The site on this Streptomyces SRPBCC family protein poses a mixed chemical problem. A hydrophobic helical surface lies beside loops that present positively charged side chains and exposed backbone, so a binder has to cover nonpolar groups while finding partners for polar ones.

Target sequence: MPDFEFSTHIDAPIERAWSVVSDIGGWPELTPSIDSVESLDTDSVLVGNRFSIKQPKLRQAVWTVTEIREGHSFTWESKSGGITTRGVHALTEENGGVKLTLSVHQSGVLAGIVGVLAGSTTRRYLSLEGNGIKKHSEQAAS

Starting nanobody: QVQLQESGGGLVQAGGSLRLSCAASGSTSEFDSAGWYRQAPGKQREFVAISWFELPLYAGSVKGRFTISRDNAKNTVYLQMNSLEPEDTAVYYCNVFISDVQYWGQGTQVTVSA

Predicted starting complex, target first:
């Protein structure tokens, strides 16, 4: 059961939405919630691949892909600041397009305090990311 | 070895202000998080404020009256406590995470008289 979840409809084919979601290196251009991304292994979303990500007000953190369902979802984890964060990016086909679901689950020593008190920030970052993915997915390919 | 030095506690009249400091020595790494807990006599230790990286978070009872800040160059976290009330009387403990390791200060007494 996730602690935080954001969902939105994307009016685009699932293959287009997946190409945007899985291009993690491109995320800084689509959301103000991510300042930079550095691939530490390869650019692909593959189990074990790591990405170093800087977000506003946070320290650079390493995210490791732990699960992928190609074309549909991936799961990754980061341990930082007394919290382990598990994130899921999932796409499901629905009438007229796809549903994007972003889920976060937090555990660790500080999860109860920081997770609860930073809840509005977490929801805002998720909505910024989700809306950025939506906007970019719905734009015509260059 | 990491050591925390707390300072700034004392006796103050209701409505007054105090500024707590907590400085870490023995580490060149910055705080992942740094914050304050307090314990009044006969009560459990309770959360007051934390700077989770650069994100300040507060317990509801102190929001708007207390401000947490940090100076990463000095490995120091501060708690500015304004509009103090007798209910704020407690031993205040610094708590920090450095490279995912948790450290606690020895505590500093804050006493707010009516």
């Amino acid at each position: 059961m996730p602690d935080f979840e954001f969902s939105t409809h994307i009016d685009a084919p699932i293959e287009r939405a997946w190409s945007v979601v899985s291009d993690i290196g491109g995320w800084p251009e689509l959301t103000p919630s991510i300042d930079s991304v550095e691939s530490l292994d390869t650019d692909s979303v593959l189990v074990g691949n790591r990405f170093s990500i800087k977000q506003p007000k946070l320290r650079q953190a390493v995210w490791t892909v732990t699960e992928i369902r190609e074309g549909h979802s991936f799961t990754w984890e980061s341990k930082s600041g007394g919290i382990t964060t598990r994130g899921v990016h999932a796409l499901t086909e629905e009438n007229g397009g796809v549903k994007l679901t972003l889920s976060v689950h937090q555990s660790g020593v500080l999860a109860g305090i920081v997770g609860v008190l930073a809840g509005s920030t977490t929801r805002r970052y998720l909505s910024l990311e989700g809306n950025g993915i939506k906007k970019h997915s719905e734009q015509a390919a260059s | 070895q990491v050591q925390l030095q707390e300072s700034g506690g004392g006796l103050v009249q209701a409505g007054g202000s105090l500024r707590l400091s907590c400085a870490a020595s023995g580490s060149t790494s910055e705080f992942d998080s740094a914050g304050w807990y307090r314990q009044a006599p006969g009560k459990q230790r309770e959360f007051v404020a934390i700077s989770w990286f650069e994100l300040p978070l507060y317990a509801g009872s102190v929001k708007g009256r207390f401000t947490i800040s940090r100076d990463n160059a000095k490995n120091t976290v501060y708690l500015q406590m304004n509009s103090l009330e007798p209910e704020d009387t407690a031993v205040y403990y610094c708590n920090v995470f450095i490279s995912d390791v948790q450290y606690w200060g020895q505590g500093t007494q804050v006493t707010v008289s009516a």

Residues are numbered sequentially along each chain, not by an antibody convention. All structures and outcomes here are computed predictions, and real binding may differ. Each variant is compared with the baseline, the best design up to that point.

## Variant 1: E30W and Q102W

The binder's E30, in CDR1, forms a salt bridge with target R59, while Q102, in CDR3, grazes target V109. With tryptophan at both positions, the variant comes out behind in the prediction. No reliable pose emerges. Lost charge pairing or added bulk could be responsible.

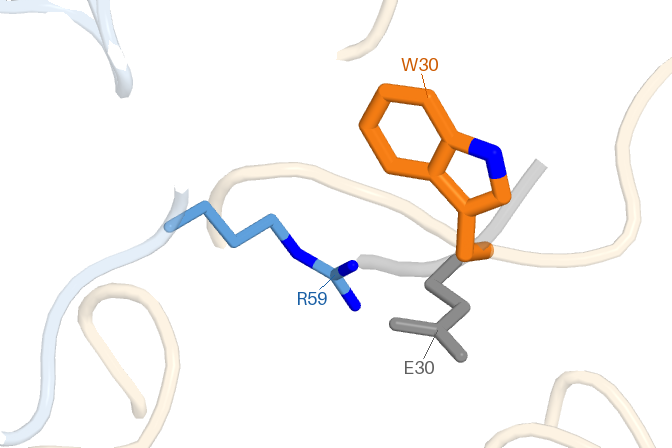
E30W near target R59, with the old side chain in gray, the new one in orange and the target in blue. Each close-up shows one of several predicted models, with close polar atoms joined by dashes; the text counts only contacts that most of the models share.

## Variant 2: F53Q and L55E

Both swaps lie in CDR2, where F53 rests against target L58, R59, S80 and G81, and L55 only brushes target K57, A118 and T121. The predicted effect is positive, and this becomes the baseline. Q53 keeps the L58 contact and hydrogen-bonds to the R59 backbone, while E55 forms a salt bridge with K57. Binder S33 and W52 find new hydrogen bonds, although the E30 salt bridge is lost. Polar side chains probably suit this charged loop, but the pair does not separate their contributions.

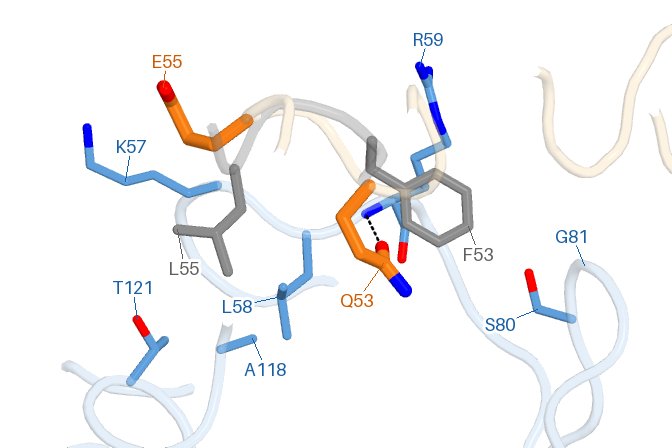
F53Q and L55E with target K57, L58, R59, S80 and G81.

## Variant 3: D32E and I50D

D32, in CDR1, now scarcely reaches target G81, and I50, in CDR2, lies against target L110. Together these swaps fall far behind in the prediction, with no dependable pose. The first merely lengthens an acid, whereas the second puts a charge against a leucine, making it the likelier cause.

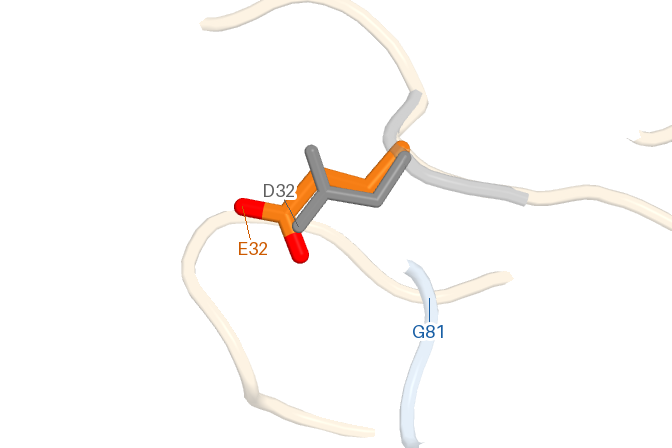
D32E beside target G81, with the variant laid onto the baseline's pose.

## Variant 4: S33Q and Q53R

The binder's S33, in CDR1, hydrogen-bonds to the backbone of target G81, and Q53 holds target L58 and R59. The predicted effect is strongly negative, and the model cannot place the binder with confidence. Glutamine may be too long for position 33, or the new arginine may repel target R59.

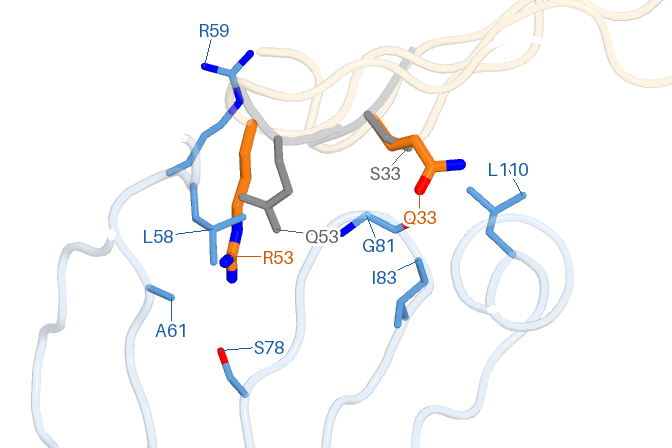
S33Q and Q53R near target L58, R59 and G81, overlaid on the baseline's pose.

## Variant 5: L57I and F97T

L57, in CDR2, covers target V114, L117 and A118, while F97, in CDR3, spans target G81, G82, V109 and L110. The prediction puts this variant behind. I57 retains only L117, and T97 only G81. Reduced cover of the hydrophobic surface is a plausible reason, and either swap could contribute.

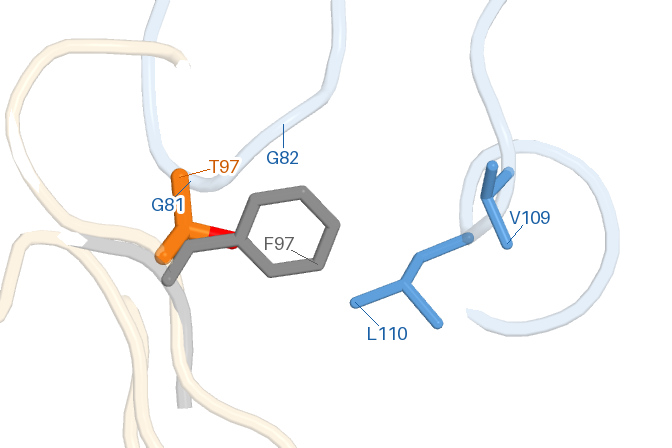
F97T with target G81, G82, V109 and L110.

## Variant 6: E54D

E54, in CDR2, forms a salt bridge with target K54, makes a backbone-to-backbone hydrogen bond with target K57, and lies against K57 and L58. Shortening it has a negative predicted effect. Aspartate keeps all these contacts, so they do not explain the result; its shorter reach may give poorer geometry.

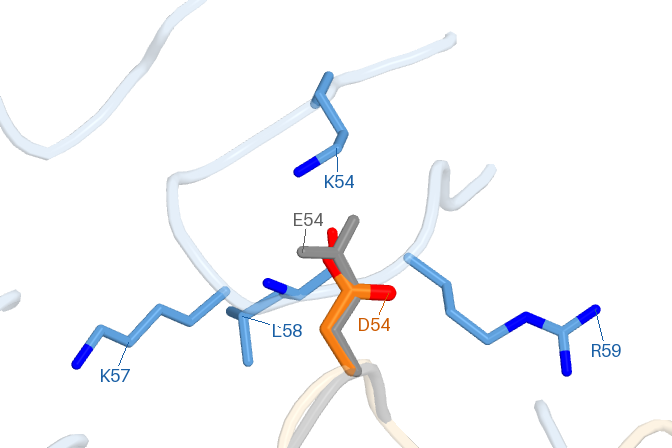
E54D among target K54, K57, L58 and R59.

## Variant 7: E54Y

Here tyrosine replaces the same glutamate, the partner of target K54 and K57. The variant lands far behind in the prediction and has no trustworthy pose. A bulky, neutral ring cannot form the salt bridge, so position 54 appears to need both the charge and the length of glutamate.

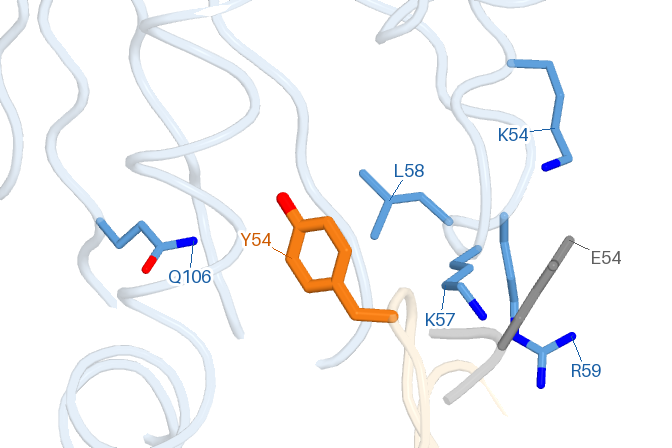
E54Y near target K54, K57, L58 and R59, superposed on the baseline's pose.

## Variant 8: L57F

This swap enlarges the binder leucine that sits on target V114, L117 and A118. Its predicted effect is negative. F57 keeps L117 and A118 but loses V114, and the hydrogen bonds of binder S33 and W52 are lost or rearranged. The rigid ring probably fits the helix less well than leucine and shifts the binder.

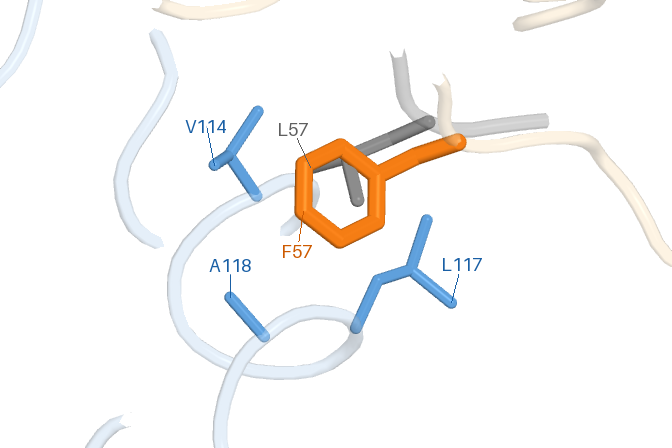
L57F against target V114, L117 and A118.

## Variant 9: S33F and L57P

Binder S33 bonds to the backbone of target G81, and L57 contacts the helix around target V114. With phenylalanine and proline in their places, the design comes out far behind in the prediction. Its pose is uncertain. Phenylalanine cannot supply the side-chain hydrogen bond, and proline may distort CDR2; either could suffice.

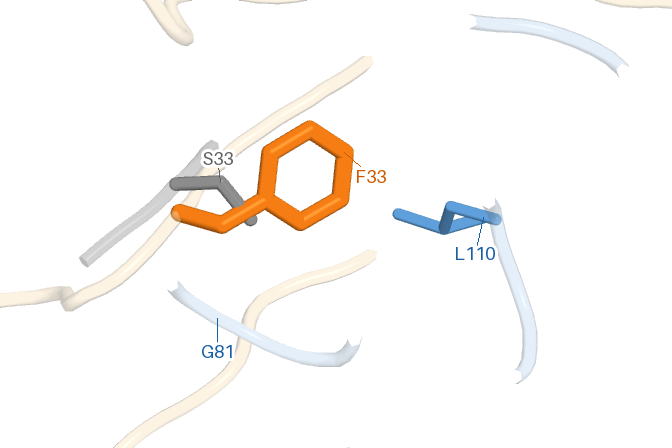
S33F near target G81 and L110.

## Variant 10: S33N

Asparagine now replaces the serine that touches and hydrogen-bonds to target G81. The variant comes out ahead in the prediction and becomes the baseline. N33 preserves the G81 bond, adds hydrogen bonds to target R59 and S80, and reaches L110. Binder D32 also engages R59 and S80, while W52 gives up its bonds to them. A compact amide, able to donate and accept hydrogen bonds, seems well matched to this polar spot.

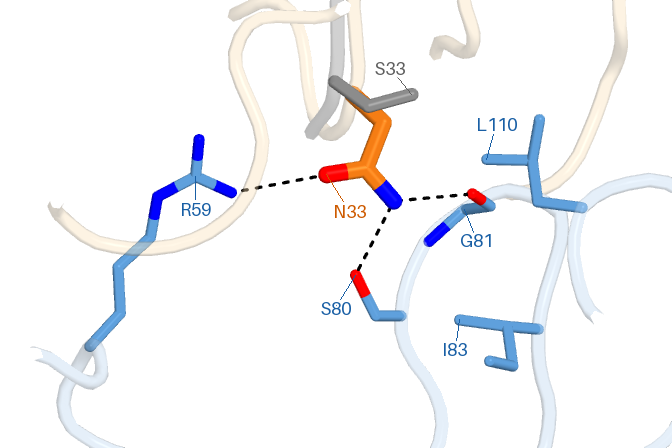
S33N with target R59, S80, G81 and L110.

## Variant 11: N33S and I50F

Binder N33, linked to target R59, S80 and G81, returns to serine, and I50, on target L110, becomes phenylalanine. The predicted effect is negative. F50 additionally reaches target V114, but S33 contacts only G81, and the salt bridge between binder D32 and R59 disappears. Undoing the previous gain probably contributes, leaving the effect of I50F itself unresolved.

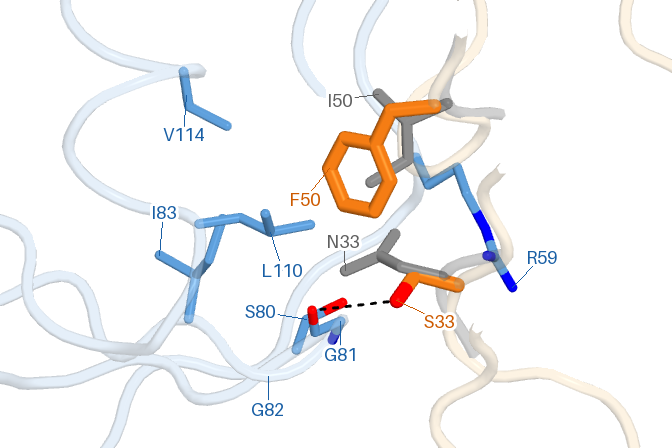
N33S and I50F with target R59, S80, G81, L110 and V114.

## Variant 12: E55L

The binder's E55, paired with target K57, reverts to leucine. In the prediction this single swap leaves the design far behind. L55 still touches K57 and makes a backbone hydrogen bond with it, but the salt bridge is gone, and binder D32 loses contacts with target S80 and G81. The charge pair appears important, which suggests that L55E contributed to the gain in variant 2.

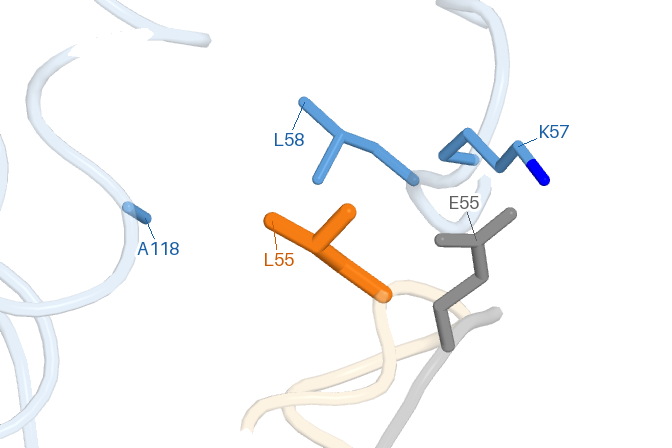
E55L beside target K57, L58 and A118.

## Variant 13: S51N and F97K

S51, in CDR2, uses its backbone to hydrogen-bond to target R59, and F97 covers target G81, G82, V109 and L110. The predicted effect is sharply negative, and no convincing pose is found. Lysine would bring a charge onto a nonpolar patch, a likely cost, though S51N may share responsibility.

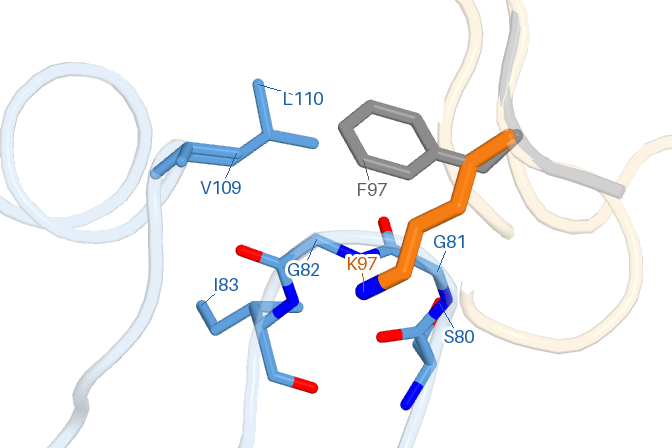
F97K near target G81, G82, V109 and L110, placed on the baseline's pose.

## Variant 14: F97Y and D100E

In CDR3, F97 reaches from the target's glycines to V109 and L110, while D100 skims target K79 through G82. Although both swaps are conservative, the prediction places the variant far behind. E100 hydrogen-bonds to the G81 and G82 backbone, but Y97 loses V109 and L110, and binder D32 releases target R59 and S80. The added hydroxyl may suit the hydrophobic patch poorly, or the longer acid may displace its neighbors.

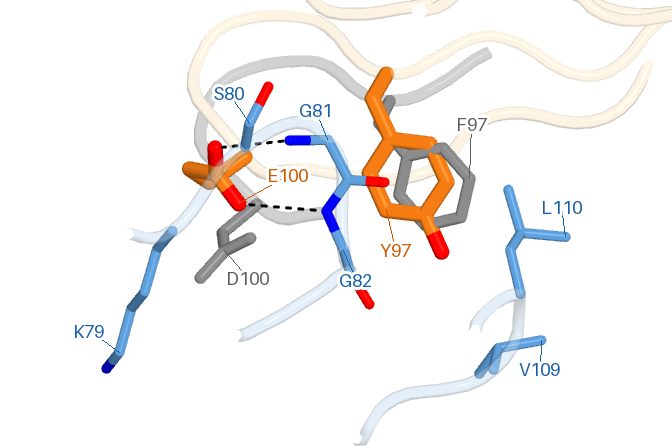
F97Y and D100E with target K79, S80, G81, G82, V109 and L110.

## Variant 15: F31E and D32E

In CDR1, F31 has no consistent target contact, while D32 forms a salt bridge with target R59 and hydrogen-bonds to S80 and G81. The predicted effect is positive, and both swaps are kept. E31 makes no steady contact either. E32 retains the G81 bond and rests on S80 and G81, but lacks the salt bridge, and binder N33 also loses its bond to R59. These contacts do not explain the gain, although binder R70 no longer sits near target R59, which may relieve repulsion.

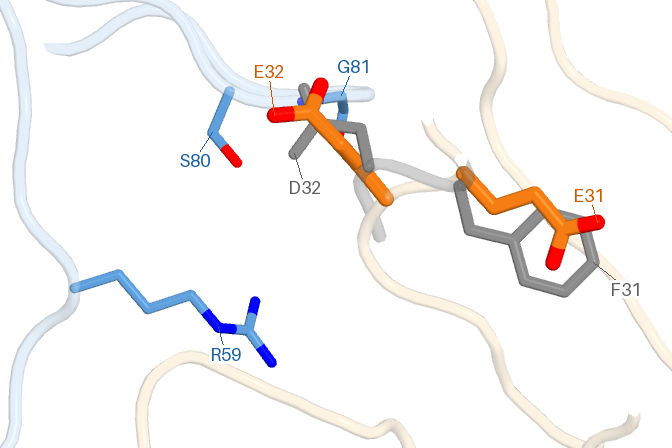
F31E and D32E with target R59, S80 and G81.

## What the target wants

The best design carries F31E, D32E, S33N, F53Q and L55E. It comes out far ahead of the start in the prediction, with a confidently modelled interface.

Final nanobody: QVQLQESGGGLVQAGGSLRLSCAASGSTSEEENAGWYRQAPGKQREFVAISWQEEPLYAGSVKGRFTISRDNAKNTVYLQMNSLEPEDTAVYYCNVFISDVQYWGQGTQVTVSA

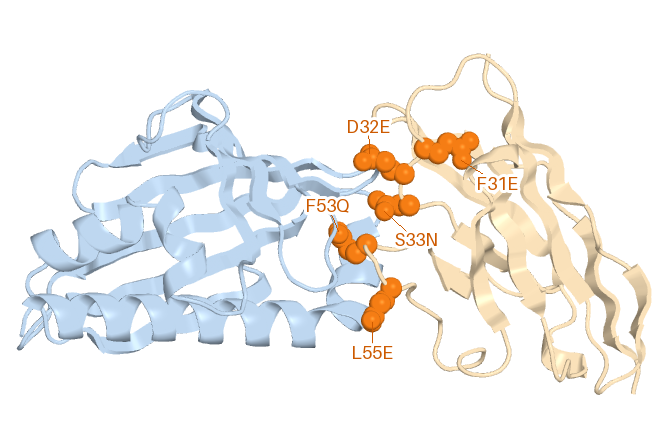
The final complex, with the target in pale blue, the binder in pale orange and the side chains that differ from the start as orange spheres.

The predictions favor matching each part of the site with its own chemistry. At the target's lysines, they favor glutamates at binder positions 54 and 55, paired with K54 and K57 respectively, while the neighboring Q53 bonds to the R59 backbone. At target S80 and G81, they favor a compact hydrogen-bonding amide, N33, with E32 alongside. The hydrophobic surface takes nonpolar cover: binder F47 on target I113 and L117, W52 on I83 and V114, L57 on V114 and L117, and F97 on V109 and L110. Of these, F47 and W52 are never varied.

The predictions disfavor shortening or neutralizing E54, returning E55 to leucine, and enlarging L57 to phenylalanine. Paired swaps also caution, less conclusively, against bulky residues at binder position 33, a positive charge at 53, an acid at 50 and polar replacements for F97.